Side-chain edits to a minibinder against the Death on curing protein

The target was the Death on curing protein, or possibly one domain of it, and the binder was a helical miniprotein of 67 residues.

Target sequence: MAYRVVWSPKAVEDVEAIAAYIARDSPSYAAAVVQRVIEITSKLSEEAKHGRLIPEIEESTIIEQFAYSYRLIYRIESDIVTVAALIHGKRLLYLTD

Starting binder sequence: SRHPRRVLRRAARYASGPNPRYQIVRIIARIALAAARRRERGEGGDDEVDEVLDNLERILDIVEENQ

The two are predicted to dock like this:
């Protein structure tokens, strides 16, 4: 049915850091990126499977959607969607442990 | 031009607790203050501050609609 959407501490830190980075030169673009991230995550309870599998990872539970040039990374496990990271689109995702 | 005080006060209602929406306050405050600081330095116009604040209020609308 519907997923429960939760945020990892890392994902929150990523959004804050990216927003601050962008806002030095374009607060309007920072707000737009954050708005898009919030829009996507507010819909994940019903649309989590509409994202893309991540090409550099052989893990079917980790999915991405784009917020402008940024990749919003989340994991689907059982009935929980965990927002895991936000990274720039040119950056490769490296999993640790 | 508008000052970010109203948006920050609205966002502060979500400032405590472990809920993801409570963490949004830091993000909103940083963007609003960045816009205000740019205006103070002469790097942005009054329209930029107003536009940013409108966008941040839309973010809060989304957060509240999903709670």
């Amino acid at each position: 049915m519907a997923y429960r959407v939760v945020w990892s501490p890392k994902a929150v830190e990523d959004v804050e850091a990216i927003a601050a980075y962008i806002a030095r030169d374009s607060p309007s673009y920072a707000a737009a990126v954050v708005q898009r991230v919030i829009e996507i995550t507010s819909k994940l309870s019903e649309e989590a499977k509409h994202g893309r599998l991540i090409p550099e990872i052989e893990e079917s539970t980790i999915i991405e959607q784009f917020a402008y040039s940024y990749r919003l990374i989340y994991r689907i496990e059982s009935d929980i969607v965990t927002v895991a990271a936000l990274i720039h689109g040119k950056r490769l995702l490296y999993l640790t442990d | 031009s508008r000052h970010p005080r109203r948006v920050l006060r609205r966002a502060a209602r979500y400032a405590s607790g472990p809920n993801p929406r409570y963490q949004i306050v830091r993000i909103i405050a940083r963007i609003a203050l960045a816009a205000a600081r740019r205006r103070e330095r002469g790097e942005g116009g009054d329209d930029e501050v107003d536009e940013v604040l409108d966008n941040l209020e839309r973010i809060l609308d989304i957060v509240e609609e999903n709670q």

The site comprised two helical stretches of the target, spanning Val12 to Ser42, and the strand residues Val5 and Trp7. The binder met this surface with its second and third helices. All structures and effects on binding described here were computed predictions, plausible estimates that were never measured.

1. Predicted binding after I27V was better than that of the starting design, and this candidate became the running best. Binder residue 27, in helix 2, lay against target Glu16 as either isoleucine or valine, so the contacts did not explain the benefit of the smaller side chain.

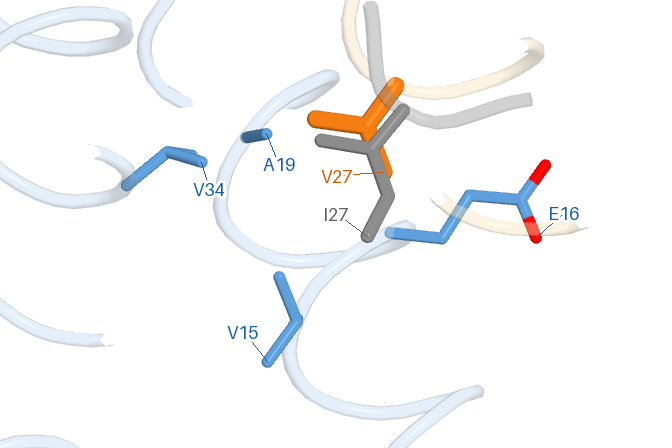
I27V beside target Val15, Glu16, Ala19 and Val34, with the old side chain in gray, the new one in orange and target residues in blue. Throughout, dashed lines are the polar contacts of just the one model drawn; a bond that most other predictions lack is treated as absent in the text.

2. For binding to the target, V27Y+V52W was predicted to be severely detrimental. Binder Val27 had touched target Glu16, while Val52 in helix 3 had rested on target Pro27 and Ser28. With both enlarged to aromatics, the binder could not be placed reliably. Crowding was a likely cause, although neither edit could be blamed individually.

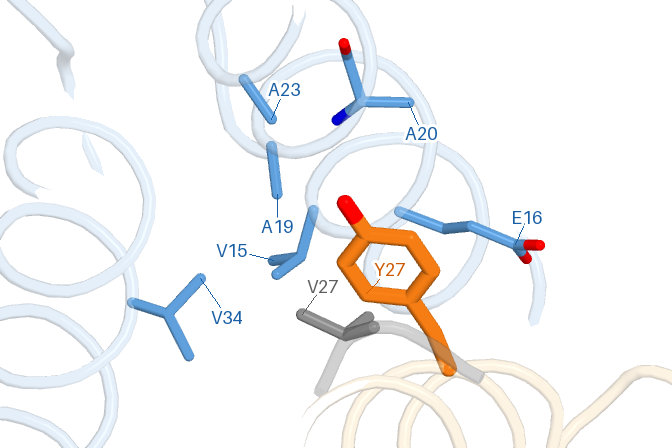
V27Y among target Val15, Glu16, Ala19, Ala20, Ala23 and Val34.

3. With I28V, binding was expected to improve, and the edit was carried forward. Binder Ile28 in helix 2 had made no consistent target contact, whereas valine met target Val34; binder Arg38 meanwhile lost its packing against target Pro27. The shorter side chain may have let the helix settle more snugly against a nonpolar patch.

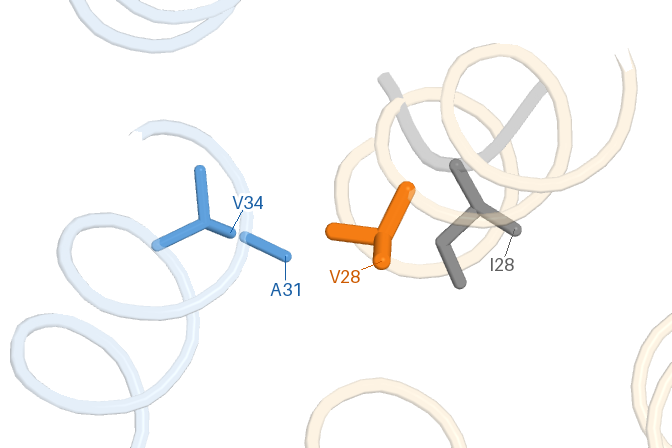
I28V near target Ala31 and Val34.

4. In the model, Q23M seemed to hurt binding and was set aside. Binder Gln23 in helix 2 had touched only target Val12, while methionine also reached Trp7, Val15 and Glu16. Binder Arg26 gained a salt bridge to target Glu16, but binder Pro20, Ile24 and Val28 lost target Val12, Trp7 and Val34, respectively. Methionine apparently made its contacts at the expense of its neighbours.

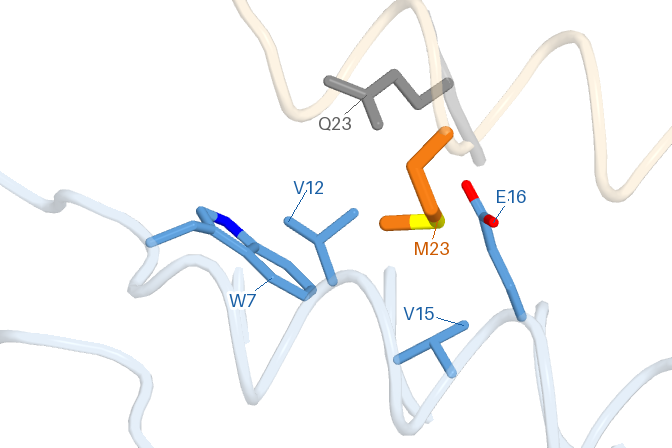
Q23M with target Trp7, Val12, Val15 and Glu16.

5. I62F left the predicted hold on the target far looser than that of the running best. Binder Ile62 in helix 3 had lain against target Ile38 and Glu39, and phenylalanine extended to Ser42 as well. Despite some gains elsewhere, binder Pro20 lost target Trp7 and Val12, and binder Val28 lost target Val34, suggesting that the ring had levered the binder out of position.

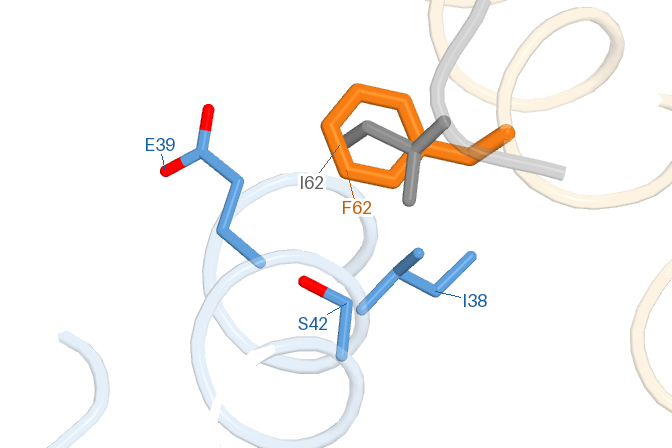
I62F beside target Ile38, Glu39 and Ser42.

6. Computed binding after V52M+I62V was much worse than that of the running best. In helix 3, binder Val52 had contacted target Pro27, Ser28 and Ala31, and binder Ile62 had contacted target Ile38 and Glu39. Lengthening one side chain while shortening the other left no dependable model of the complex, and this candidate alone could not separate the two effects.

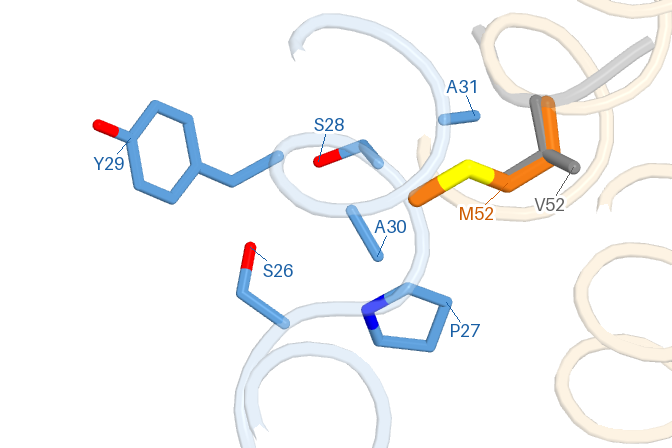
V52M superimposed on the earlier design's pose, beside target Ser26 through Ala31.

7. As far as predicted binding went, N55P was detrimental. Proline kept the contacts that binder Asn55 had made with target Ala31 and Gln35, but binder Glu51 lost its hydrogen bond to target Ser28. Proline lacks a backbone amide hydrogen and probably distorted helix 3, including the preceding turn that carried Glu51.

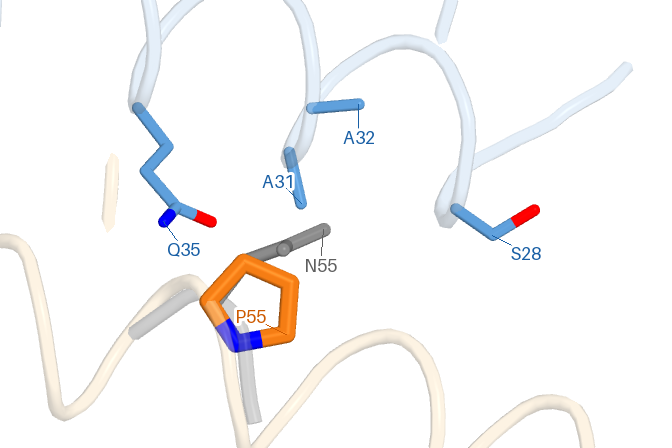
N55P with target Ser28, Ala31, Ala32 and Gln35.

8. With E48D+I59V, binding was expected to be essentially untouched, and the pair was not retained. Binder Glu48 had leaned on target Pro27, whereas the shorter aspartate only grazed Pro27 and Ser28. Further along helix 3, valine at binder position 59 kept target Gln35 and exchanged Val34 for Ile38. The two changes may have been minor, or may have cancelled.

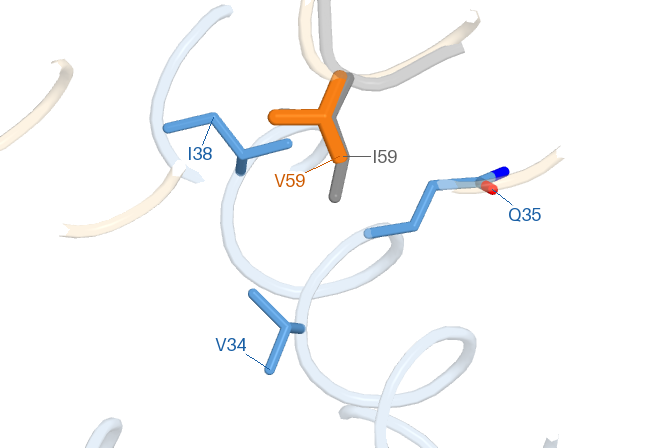
I59V near target Val34, Gln35 and Ile38.

9. I24F appeared neutral for modelled binding, so the running best stood. Binder Ile24 in helix 2 had bridged target Trp7 and Ile38, and phenylalanine added Val12, Val15 and Val34, while binder Gln23 lost target Val12. This hydrophobic patch seemed to have room for a ring without rewarding the extra contact.

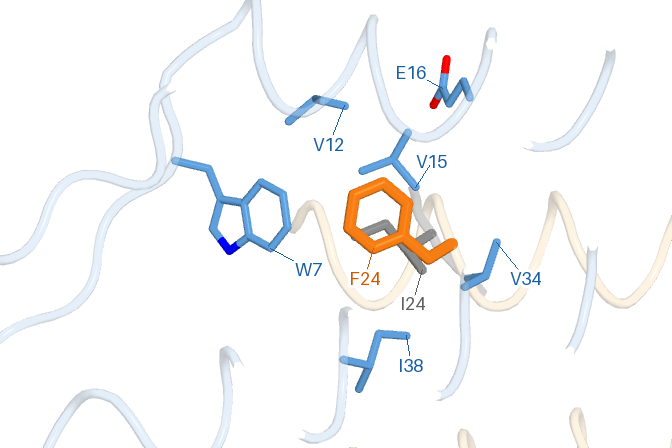
I24F among target Trp7, Val12, Val15, Val34 and Ile38.

10. I24Q made the predicted hold on the target much looser. Where binder Ile24 had engaged target Trp7 and Ile38, the glutamine candidate had no trustworthy bound arrangement. Burying an amide among nonpolar residues presumably cost hydrogen bonds to water that the target could not replace.

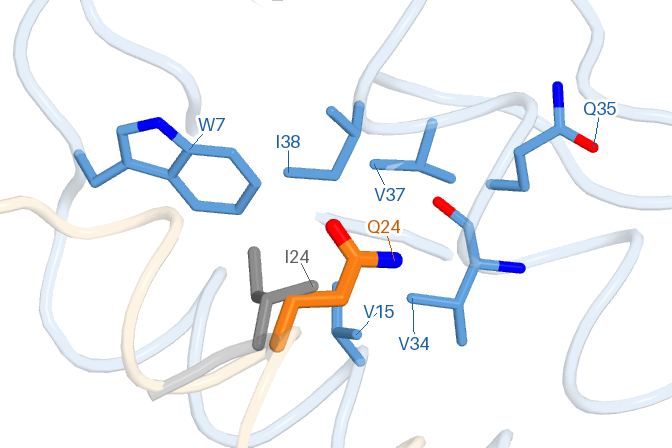
I24Q overlaid on the earlier design's pose, with target Trp7, Val15, Val34 and Ile38.

11. Predicted binding after P20A+R38N was on par with that of the running best, which was retained. In helix 2, alanine at binder position 20 kept target Trp7 but lost Val12, and asparagine at position 38 gave up a marginal contact with target Pro27. Binder Glu48 gained hydrogen bonding to target Ser28, which may have offset these losses.

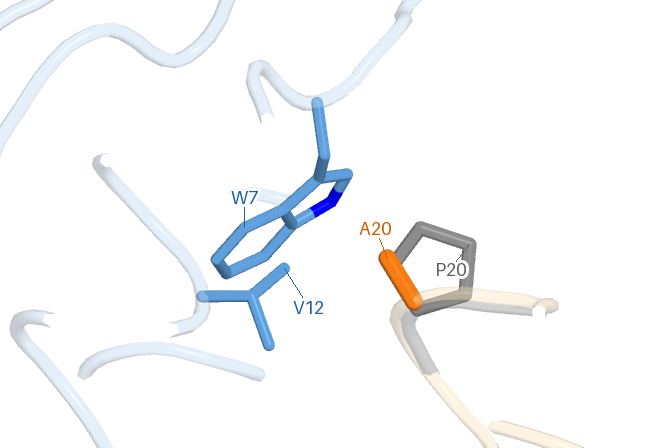
P20A beside target Trp7 and Val12.

12. In terms of computed binding, I62T was detrimental. Binder Ile62 had touched target Ile38 and Glu39, but threonine reached only Ile38. Either the shorter reach or the placement of a hydroxyl against a nonpolar side chain could have been responsible.

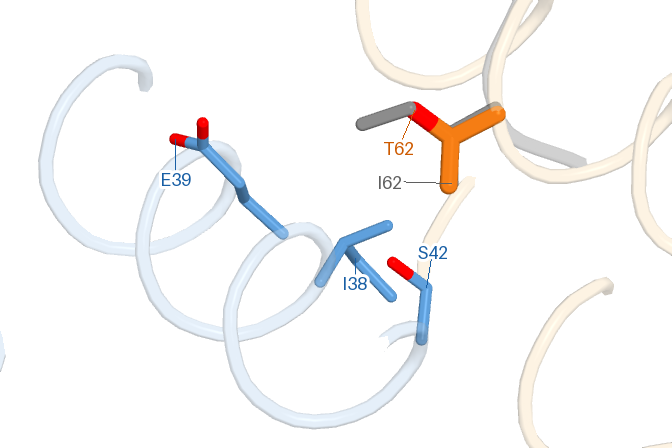
I62T with target Ile38, Glu39 and Ser42.

13. With A35L+V52W, binding was expected to be badly compromised. Binder Ala35 in helix 2 had just brushed target Pro27, and binder Val52 had sat against target Pro27, Ser28 and Ala31. No credible complex emerged once both were enlarged. Every candidate with a larger residue 52 had fared this way, suggesting limited room there, although each carried a second edit.

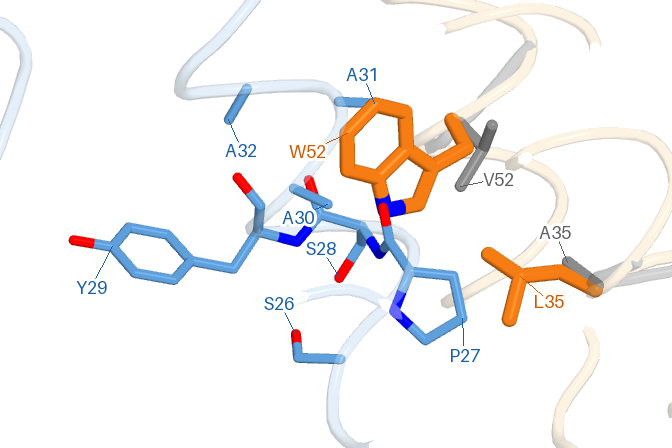
A35L+V52W placed on the earlier design's pose, beside target Ser26 through Ala32.

14. I62V seemed to make little difference to predicted binding and was not carried forward. Like threonine, valine kept target Ile38 and lost Glu39. Since the two are similar in shape, the penalty for threonine probably arose from its polarity. The result also pointed to V52M, alone or in combination, as the source of the loss in candidate 6.

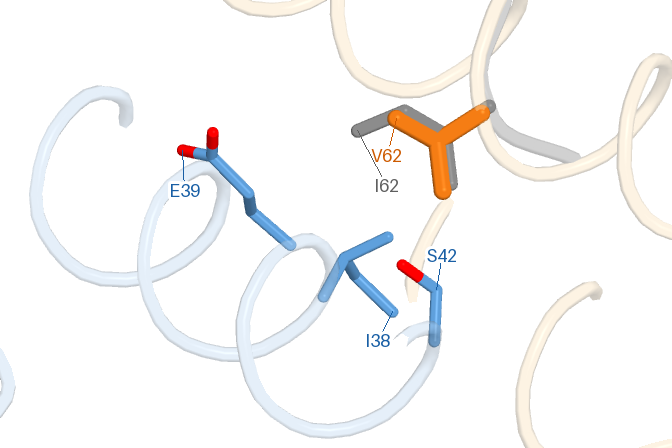
I62V near target Ile38, Glu39 and Ser42.

15. N55I left the modelled hold about as it was, and the running best was unchanged. Isoleucine preserved the contacts of binder Asn55 with target Ala31 and Gln35 and added Ala32. This tolerance of a nonpolar side chain supported the inference that proline had done its harm through the backbone.

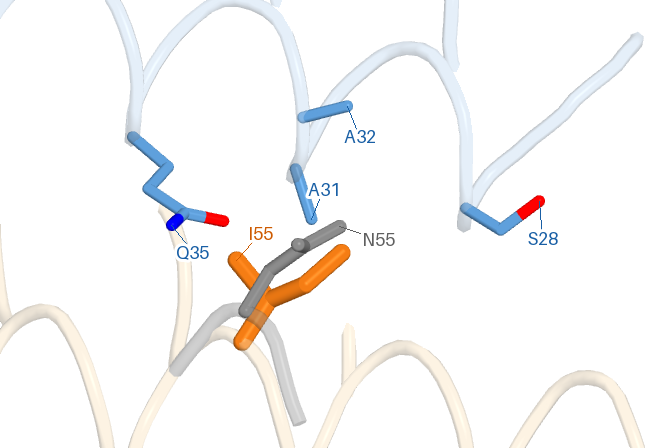
N55I beside target Ser28, Ala31, Ala32 and Gln35.

16. Predicted binding after I24N was far worse than that of the running best. Without binder Ile24 against target Trp7 and Ile38, the binder again could not be positioned with any certainty. Both amides had now been poorly tolerated where phenylalanine was accepted, implying that hydrophobicity mattered more here than exact size.

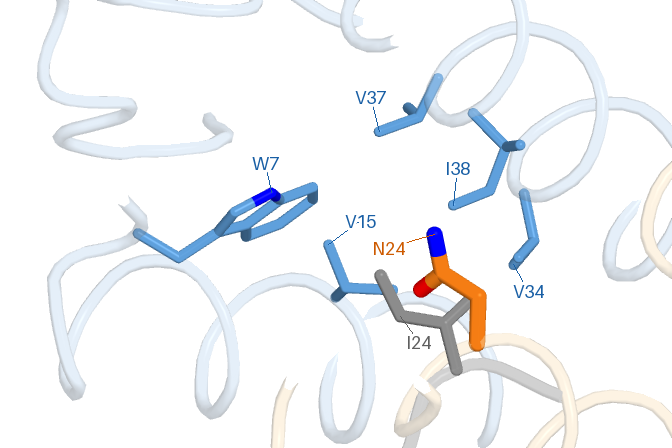
I24N superimposed on the earlier design's pose, with target Trp7, Val15, Val34, Val37 and Ile38.

17. For binding to the target, V27I+I59V was predicted to be beneficial, and this candidate became the running best. The restored binder Ile27 touched target Val15 as well as Glu16, while binder Val59 kept target Gln35 and traded Val34 for Ile38. Binder Arg30 gained a salt bridge to target Glu16, binder Ile31 shifted from target Ala23 to Ala30 and Ala31, and binder Val52 lost target Ser28. Neither edit could be credited alone. Because valine had been preferred at position 27 in candidate 1, the best size there probably depended on the surrounding residues.

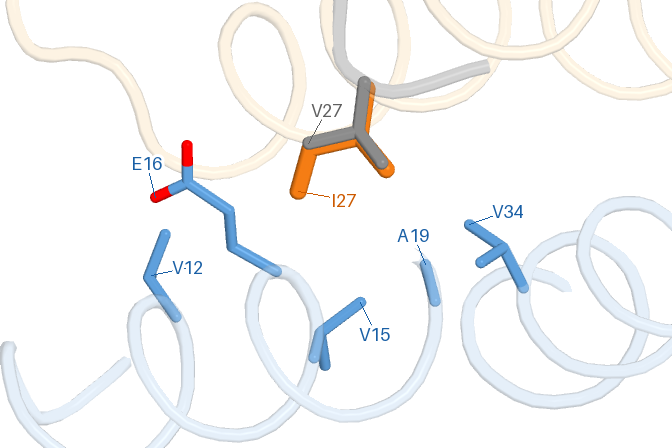
V27I among target Val12, Val15, Glu16, Ala19 and Val34.

18. With R21E, binding was expected to be largely unaffected, and the edit was not kept. Binder Arg21 in helix 2 had only skimmed target Val5 and Ile38, whereas glutamate rested against Ile38. Indifference to a charge reversal suggested a peripheral position with little electrostatic role.

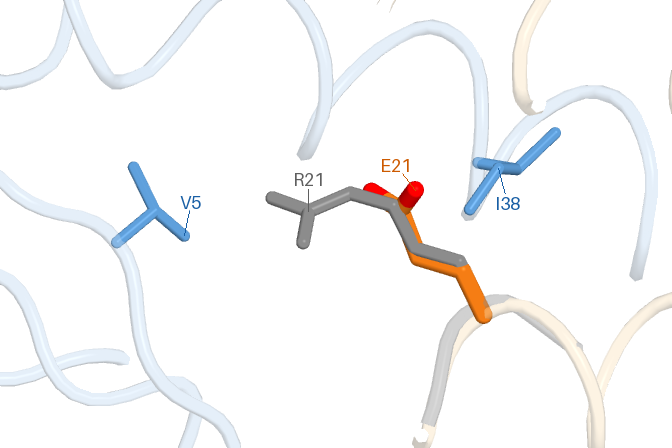
R21E near target Val5 and Ile38.

The best design overall was candidate 17, whose predicted binding was far better than that of the start and whose interface was modelled with confidence. Since position 27 had returned to isoleucine, its net change was I28V+I59V.

Final binder sequence: SRHPRRVLRRAARYASGPNPRYQIVRIVARIALAAARRRERGEGGDDEVDEVLDNLERVLDIVEENQ

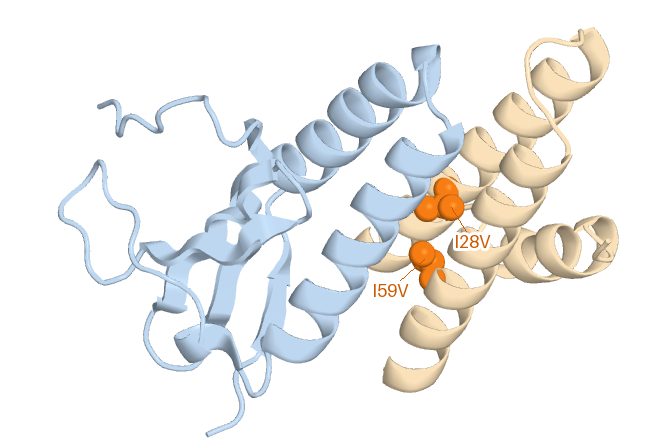
The whole final complex, with the target in pale blue, the binder in pale orange and side chains that differ from the start as orange spheres.

Taken together, the predictions favored a binder that laid modestly sized hydrophobic side chains over target Trp7, Val15, Val34 and Ile38. In helix 2, binder position 24 needed a nonpolar residue, with isoleucine and phenylalanine about equal, and position 28 did better with valine than isoleucine. In helix 3, position 62 suited isoleucine or valine, and the best design paired Val59 with Ile27. Binder Ile31, Ala35 and Val52 covered the region around target Pro27, where compact side chains appeared safest. Polar contacts bordered this core, including salt bridges from binder Arg30 and Arg58 to target Glu16 and Glu39, respectively, although neither arginine was varied.

The predictions disfavored polar residues at binder positions 24 and 62, phenylalanine at 62, methionine at 23, proline at 55 and, on the evidence of paired edits only, bulky residues at 52. They favored side chains that fitted alongside their neighbours over those that simply touched more of the target.